# Shaping a minibinder for a sugar transporter subunit

A histidine sits on a helix of our target, with leucines beside it and acidic side chains nearby. The target is subunit IIA of a PTS lactose/cellobiose transporter from Coriobacteriales, and the binder is a 93-residue helical miniprotein. Every structure and outcome here is computed, with nothing measured.

The target: MAGQLGDKPLTEQEVTELCYQIISSVGTAKSLYIDSISKAQNYHFDEAQQLVKEGDEAFIKGRNAHLQLLAHNAKGQNIPINLLLIHAEDQLSDTETVRTLADKFIDVYRRLHQMEV

The starting binder: SSDELKKKLKDLLERLVEKAANGEELTDDDFDEVRRIARKIFAENGMDGEDDEDVKTFDDYLKNVKKQYKKQGPKYLAIMFKMAAQYVSLSTQ

Modelled complex:
């Protein structure tokens, strides 16, 4: 039986640390995704794809911190709700949106490049 | 399709938050509908067994939210449902 009850609750400090990990990691990812679009705009597609890959690697840290918060709550232990948690979840959502747009812009610039304009 | 179901889930969760904020109690059927839509999204992405840890985690998360939201209030519900929608999105990319 995986410890559904009996696991120690996350302390307020631990929740705060996970929130900062989300914010820091997805902020790094977002910057890399935006840089990837700039590289694709100049038809530097290998560099653009490398930046997306690096962004995805940074994003994994934020995703894992989010999963820890949700899994903890799923075990029946409450997490404190505060502005830092709300901000962290908003930043994660924003970065997901930027990741999606990066794919779309890179695809557009690839098609423009293929037309040899 | 998966994108249509994700929008449907988000819209449902927002309506339930508003229902709770207006002082109405969420019913067992409300939570069952959330679960059914999420299960469809998971299934369309190959996560269709009771053995899937991500699906079980989502179900247990919803059970806890259902137990707690009356005591915690509608702000708690709004945040927890936002996290739920995010979890479904992240698990099914």
């Amino acid at each position: 039986m995986a410890g559904q009850l009996g696991d120690k609750p996350l302390t307020e400090q631990e929740v705060t640390e996970l929130c900062y990990q989300i914010i820091s990691s997805v902020g790094t990812a977002k910057s890399l995704y935006i840089d990837s679009i700039s590289k694709a705009q100049n038809y530097h597609f290998d560099e653009a794809q490398q930046l997306v890959k690096e962004g995805d690697e940074a994003f994994i840290k934020g995703r894992n911190a989010h999963l820890q918060l949700l899994a903890h709550n799923a075990k029946g232990q409450n997490i404190p709700i505060n502005l830092l948690l709300i901000h962290a979840e908003d930043q994660l959502s924003d970065t997901e949106t930027v990741r999606t747009l990066a794919d779309k812009f890179i695809d557009v610039y690839r098609r423009l490049h293929q037309m040899e304009v | 399709s998966s994108d249509e179901l994700k929008k449907k889930l988000k819209d449902l969760l927002e309506r339930l938050v508003e229902k709770a904020a207006n002082g109405e109690e969420l019913t067992d059927d409300d939570f069952d509908e959330v679960r059914r839509i999420a299960r469809k999204i998971f299934a369309e992405n190959g996560m269709d067994g009771e053995d899937d840890e991500d699906v079980k985690t989502f179900d247990d998360y919803l059970k806890n939210v259902k137990k707690q939201y009356k005591k915690q209030g509608p702000k708690y519900l709004a945040i927890m449902f936002k996290m739920a929608a995010q979890y479904v999105s992240l698990s099914t990319q």

Each trial changes binder residues in the working design, the best one so far, and is compared with it.

1. Do histidine in place of Gln68 and asparagine in place of Gln72 damage binding? They don't; predicted binding is stable. Gln68 only grazes the target's Asn78, and neither Gln72 nor the replacements make lasting contact, so little seems at stake. The starting binder stays.

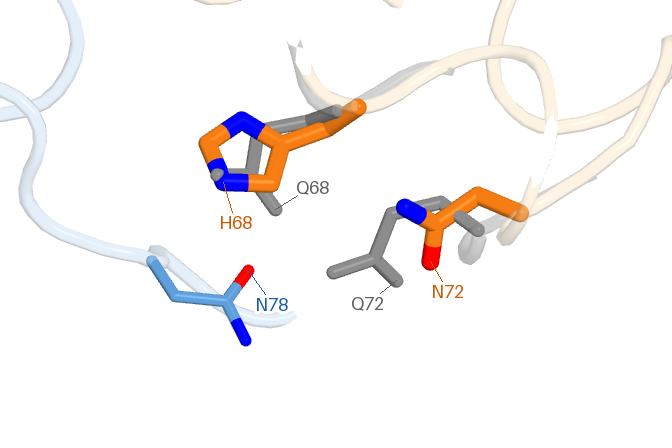
His68 and Asn72 near the target's Asn78, with old side chains gray, new ones orange and target residues blue. In every panel, a dashed line is a polar contact in that particular model; a bond that most other predictions lack is treated as absent in the text.

2. With arginine in place of both Lys75 and Gln86, and phenylalanine in place of Tyr87, is binding tighter or looser? Neither, by prediction, so nothing is kept. Arg86 adds salt bridges to the target's Glu89 and Glu96, perhaps offset by the cost of shedding water. Phe87 covers the target's Leu67 and Leu70 as tyrosine did, and Arg75 makes only glancing contact.

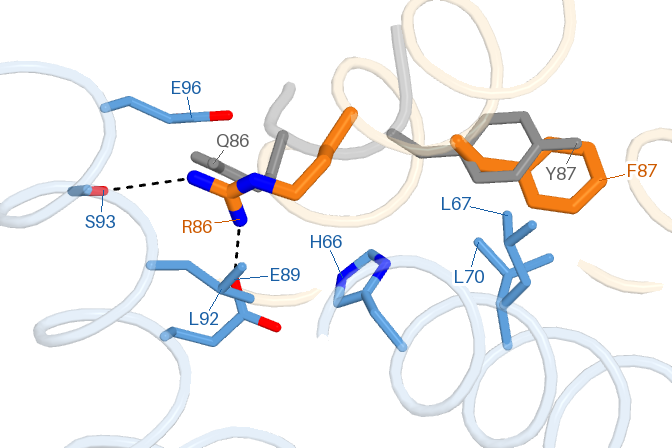
Arg86 and Phe87 with the target's His66, Leu67, Leu70, Glu89 and Glu96.

3. Does binding drop with proline in place of Thr57, tyrosine in place of Leu90 and glutamate in place of Gln93? Yes, predicted binding drops, and the set is discarded. No reliable complex emerges, so explanations are tentative. Proline may disturb helix 3, tyrosine may fit poorly against the target's Phe59, His66 and Leu92, and glutamate puts negative charge where Gln93 hydrogen-bonded to the target's Glu96.

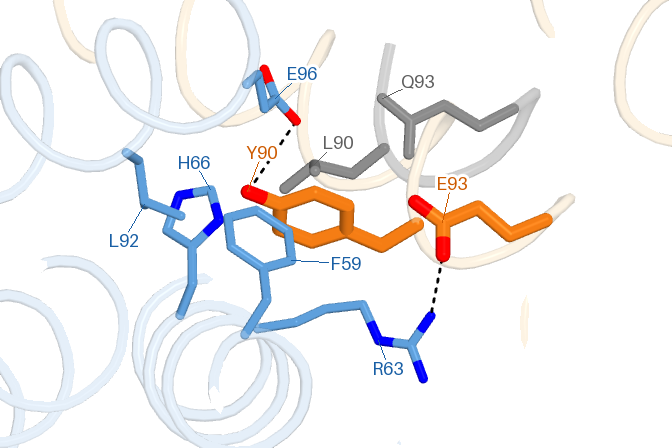
Tyr90 and Glu93 with the target's Phe59, His66, Leu92 and Glu96.

4. Would leucine in place of Lys56, lysine in place of Tyr76 and proline in place of Ser89 make a better binder? Probably not; the prediction is worse, with no dependable pose, and we move on without them. Lys56 and Tyr76 had little or no target contact. Proline is a plausible culprit, since it could bend helix 4 and cannot reproduce serine's hydrogen bond to the target's Glu96.

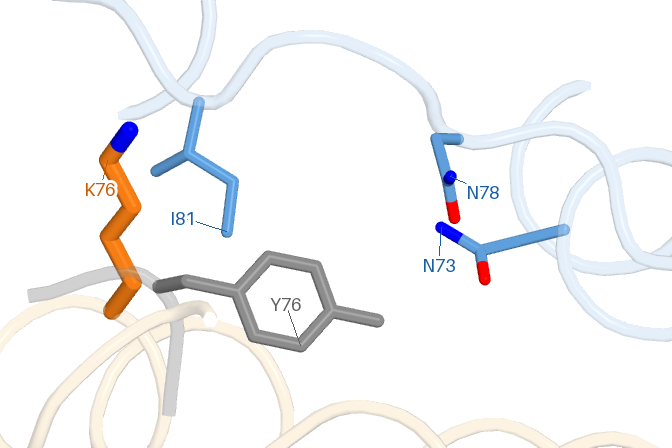
Lys76 in place of tyrosine, near the target's Asn73, Asn78 and Ile81.

5. What should we expect from asparagine in place of Lys82, leucine in place of Gln86 and serine in place of Leu90? About the same predicted binding, so the starting binder remains. The salt bridge to the target's Asp90 disappears, and Ser90 meets the target's Arg63 instead of Phe59, His66 and Leu92. Leu86 lies against the target's Glu89, Leu92 and Ser93, and its greasier surface may compensate.

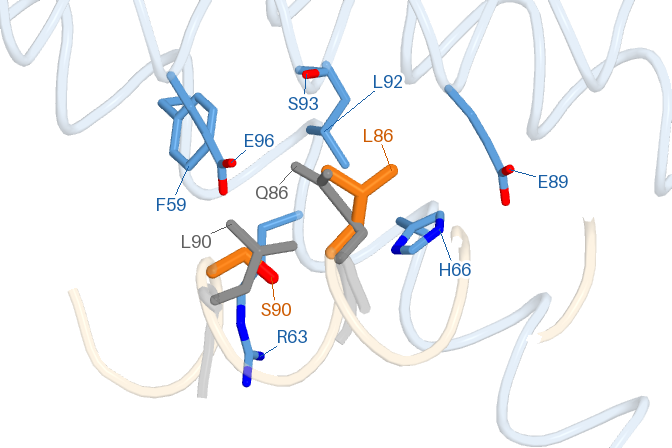
Leu86 and Ser90 with the target's Phe59, Arg63, Glu89 and Leu92.

6. Do tyrosine in place of Asp60, tryptophan in place of Met83 and lysine in place of Ser89 harm binding? They do; predicted binding suffers badly, and all are rejected. The model cannot place this variant confidently. Met83 nestled among the target's Leu69, Ile79 and Glu89, where a rigid double ring may not fit, though the other changes could share the blame.

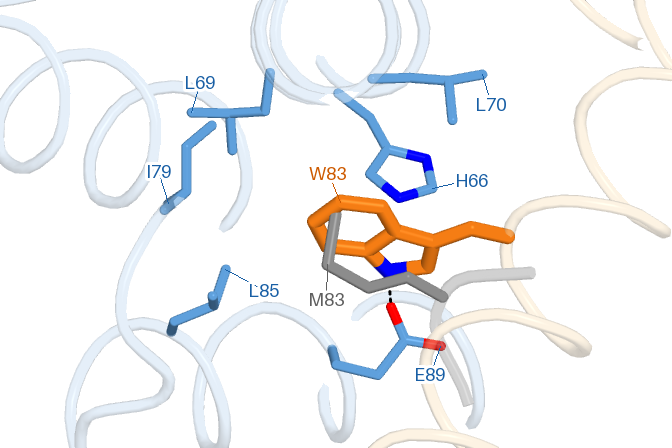
Trp83 with the target's Leu69, Ile79 and Glu89.

7. Is binding tighter or looser with methionine in place of Asp54, glutamate in place of Lys56 and isoleucine in place of Gln86? Much tighter, the model predicts, and this becomes the working design. Met54 reaches the target's Leu67, which aspartate left alone. Ile86 keeps the target's His66 and Leu92 as neighbors and trades Ser93 for Glu89, while position 56 still makes no lasting contact. Burying more nonpolar surface is the likely benefit, though neither hydrophobic change is tested alone.

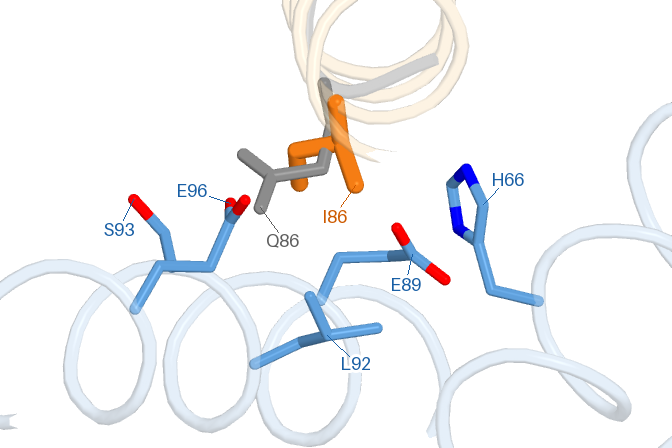
Ile86 with the target's His66, Glu89 and Leu92.

8. Does binding fall with glutamine in place of Tyr87 and arginine in place of Ser89? No, predicted binding climbs, and both are carried forward. Gln87 still rests on the target's Leu67 and Leu70, and hydrogen-bonds to the His66 side chain where tyrosine had a bond involving the backbone. Arg89 turns a hydrogen bond with the target's Glu96 into a salt bridge. Either polar pairing could explain the gain.

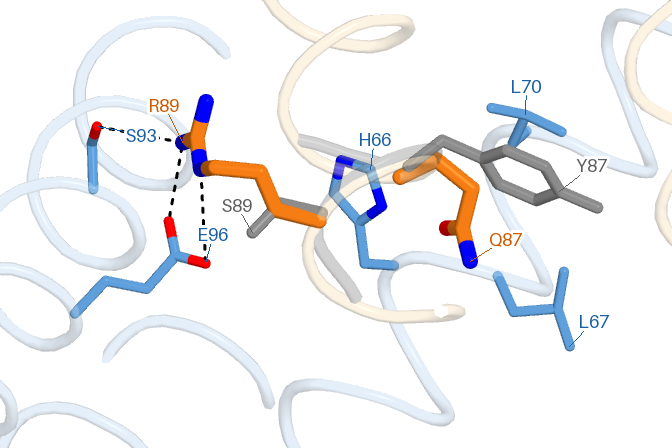
Gln87 and Arg89 with the target's His66, Leu67, Leu70 and Glu96.

9. Would serine in place of Asp60, leucine in place of Ile79 and glutamate in place of Leu90 improve the binder? Probably not; the prediction is far worse, so none stays. Ser60 still touches the target's Ala74, and Leu79 adds its Leu85. Glu90 gains a salt bridge to the target's Arg63, but leaves His66 and Leu92 and sits close to Glu96, where repulsion may outweigh the gain.

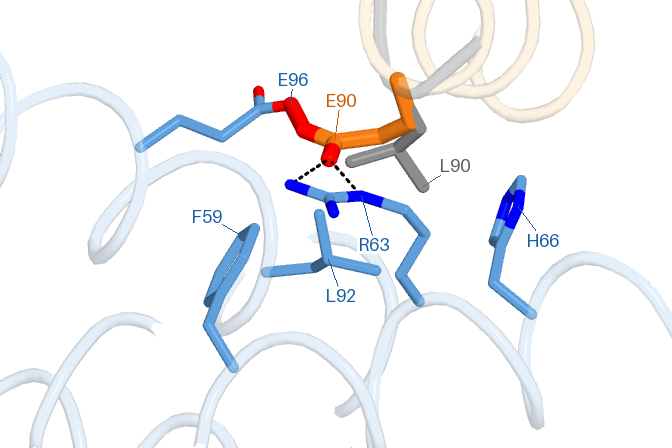
Glu90 with the target's Phe59, Arg63 and Glu96.

10. What is the expected effect of serine in place of Pro74, tyrosine in place of Met80 and glycine in place of Ala84? Essentially none, and the working design stands. Position 80 exchanges the target's Asn73 for Ile81, seemingly an even trade. Gly84 just brushes the target's Leu70, and position 74 stays out of contact.

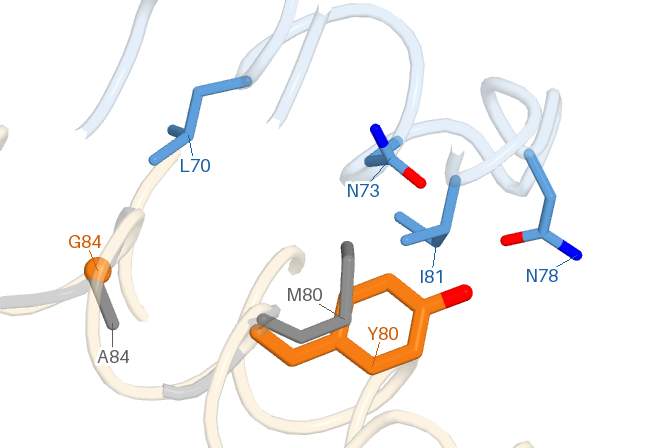
Tyr80 and Gly84 with the target's Leu70, Asn73 and Ile81.

11. Do phenylalanine in place of Asn64, arginine in place of Lys82 and leucine in place of Ala84 weaken binding? They do in the model, and are set aside. Asn64 hydrogen-bonded to the target's Asn73 and Asn78. The ring lies along that stretch but cannot make those bonds, a likely cost. Arg82 keeps the bridge to the target's Asp90, Leu84 finds no partner, and the binder's Ile86 slips off the target's Leu92.

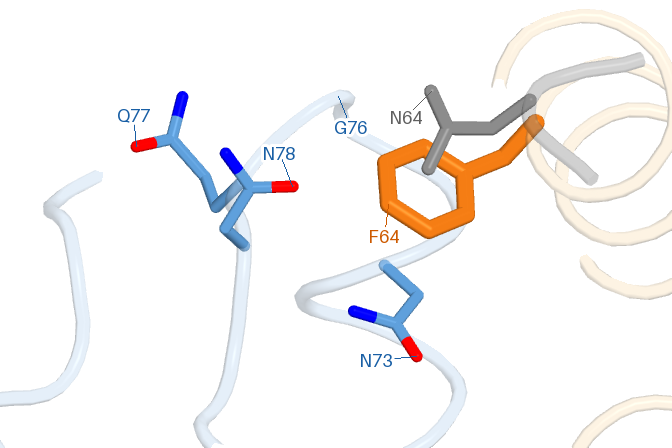
Phe64 with the target's Asn73, Gly76, Gln77 and Asn78.

12. Does the binder hold more tightly or loosely with glutamate in place of Asp60, alanine in place of Met83 and methionine in place of Ile86? Far more loosely, by prediction, so these go too. No trustworthy pose is found. Alanine could leave a hollow where Met83 met the target's Leu69, Leu85 and Glu89, although the other changes also alter contacting residues.

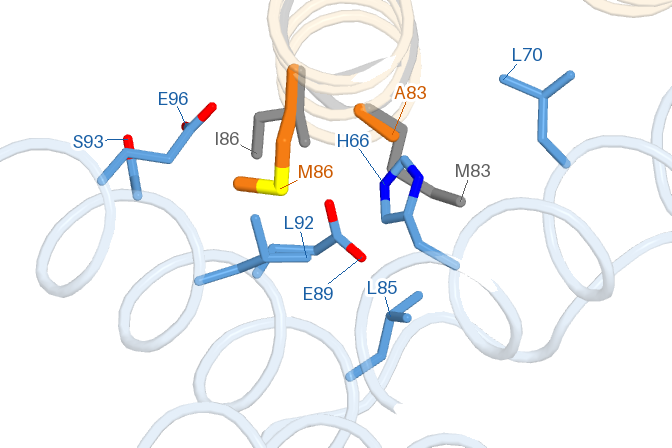
Ala83 and Met86, overlaid on the working design's pose, with the target's His66, Leu85, Glu89 and Leu92.

13. Does binding decline with isoleucine in place of Thr57, phenylalanine in place of Ile79 and glycine in place of Ala84? No, predicted binding rises, giving a new working design. Phe79 keeps the target's Ile81 and Ile86 and extends to Leu85 and Glu89, while Ile57 offers the target's Ala71 a greasier partner than threonine did. Gly84 again grazes the target's Leu70 and was part of a neutral set in trial 10, so the larger hydrophobic side chains seem likelier contributors.

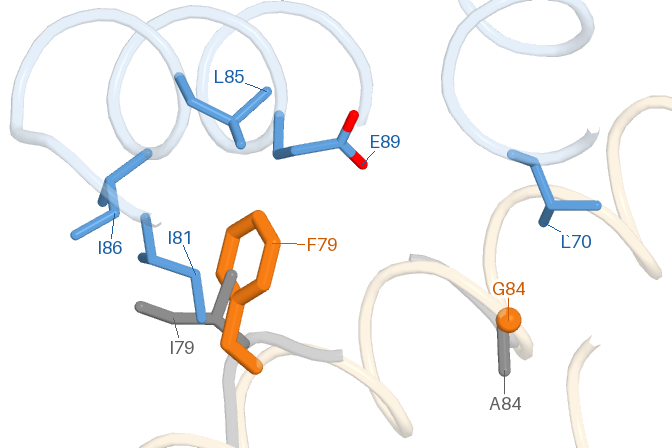
Phe79 and Gly84 with the target's Leu70, Ile81, Leu85, Ile86 and Glu89.

14. Would arginine in place of Lys82 and tryptophan in place of Leu90 help? Probably not; predicted binding is far worse, and neither is adopted. Arg82 bridges to the target's Glu89 as well as Asp90, but Trp90 loses the target's Phe59 and a backbone hydrogen bond with Arg63. The binder's Met83 also leaves the target's Leu69, suggesting that the bulky ring unseats helix 4.

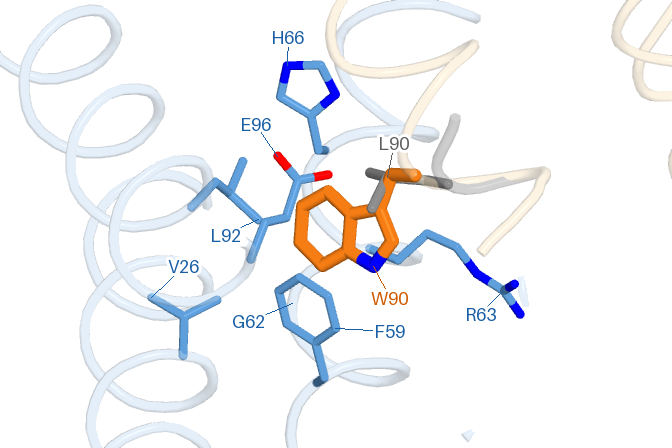
Trp90 with the target's Phe59, Arg63, His66 and Leu92.

15. What should follow from leucine in place of both Phe79 and Met83, with glutamine in place of Leu90? Binding is expected to diminish sharply, so the working design is unchanged. Leu79 no longer reaches the target's Glu89, and Leu83 swaps the target's Leu69 for His66. Gln90 hydrogen-bonds to the target's Arg63 and Glu96 but loses His66. The new bonds apparently cannot repay the altered packing.

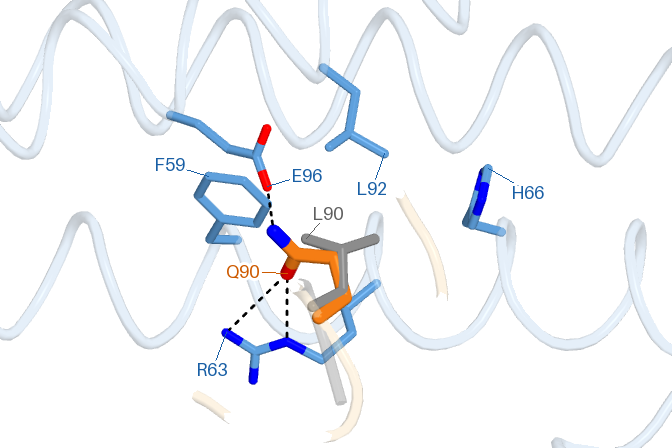
Gln90 with the target's Phe59, Arg63, His66, Leu92 and Glu96.

16. Do glutamine in place of Ala21, methionine in place of Ala78 and tyrosine in place of Met80 hurt binding? They don't; predicted binding improves, and all are kept. Tyr80 trades the target's Asn73 for Ile81, as it did without net benefit in trial 10. Positions 21 and 78 have no lasting target contact before or after, so the contacts leave this gain unexplained.

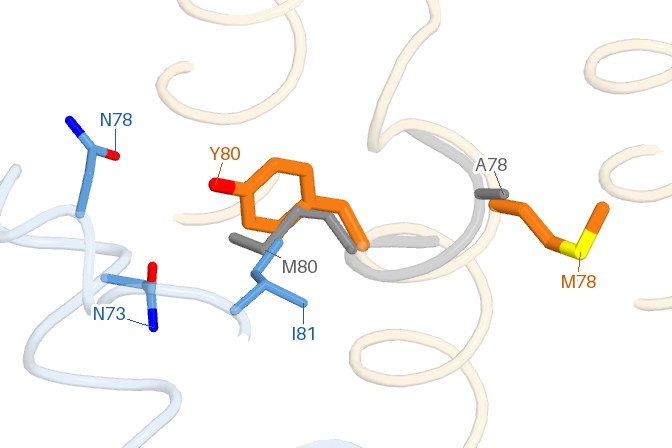
Tyr80 and Met78 near the target's Asn73, Asn78 and Ile81.

The best design combines the changes from trials 7, 8, 13 and 16. Its modelled interface is confident, and it is predicted to bind far better than the starting binder.

Its sequence: SSDELKKKLKDLLERLVEKAQNGEELTDDDFDEVRRIARKIFAENGMDGEDDEMVEIFDDYLKNVKKQYKKQGPKYLMFYFKMGAIQVRLSTQ

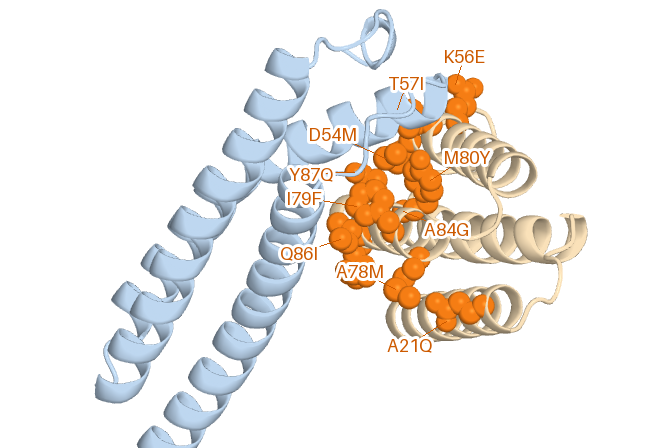
The final complex, with the target pale blue, the binder pale orange and side chains that differ from the start as orange spheres.

So what does this target want? The predictions favor a hydrophobic stripe on the binder's helix 4: phenylalanine at 79 against the target's Ile81, Leu85 and Ile86, methionine at 83 against its Leu69 and Leu70, isoleucine at 86 against its His66 and Leu92, and leucine at 90 reaching its Phe59. On helix 3, they favor nonpolar Met54 and Ile57 over the target's Leu67 and Ala71, with Tyr61 retained against its Leu70.

Around that core, the favored designs pair the binder's Asn64 with the target's Asn73 and Asn78, Gln87 with its His66, Lys82 with its Asp90 and Arg89 with its Glu96. Extra salt bridges alone are no guarantee of a predicted gain.

The predictions argue against proline within the contacting helices, a ring at 64, replacing Met83, and aromatic or long polar residues at 90, although serine there was tolerated in one combination. Because every change traveled with others, these preferences remain inferences about individual positions.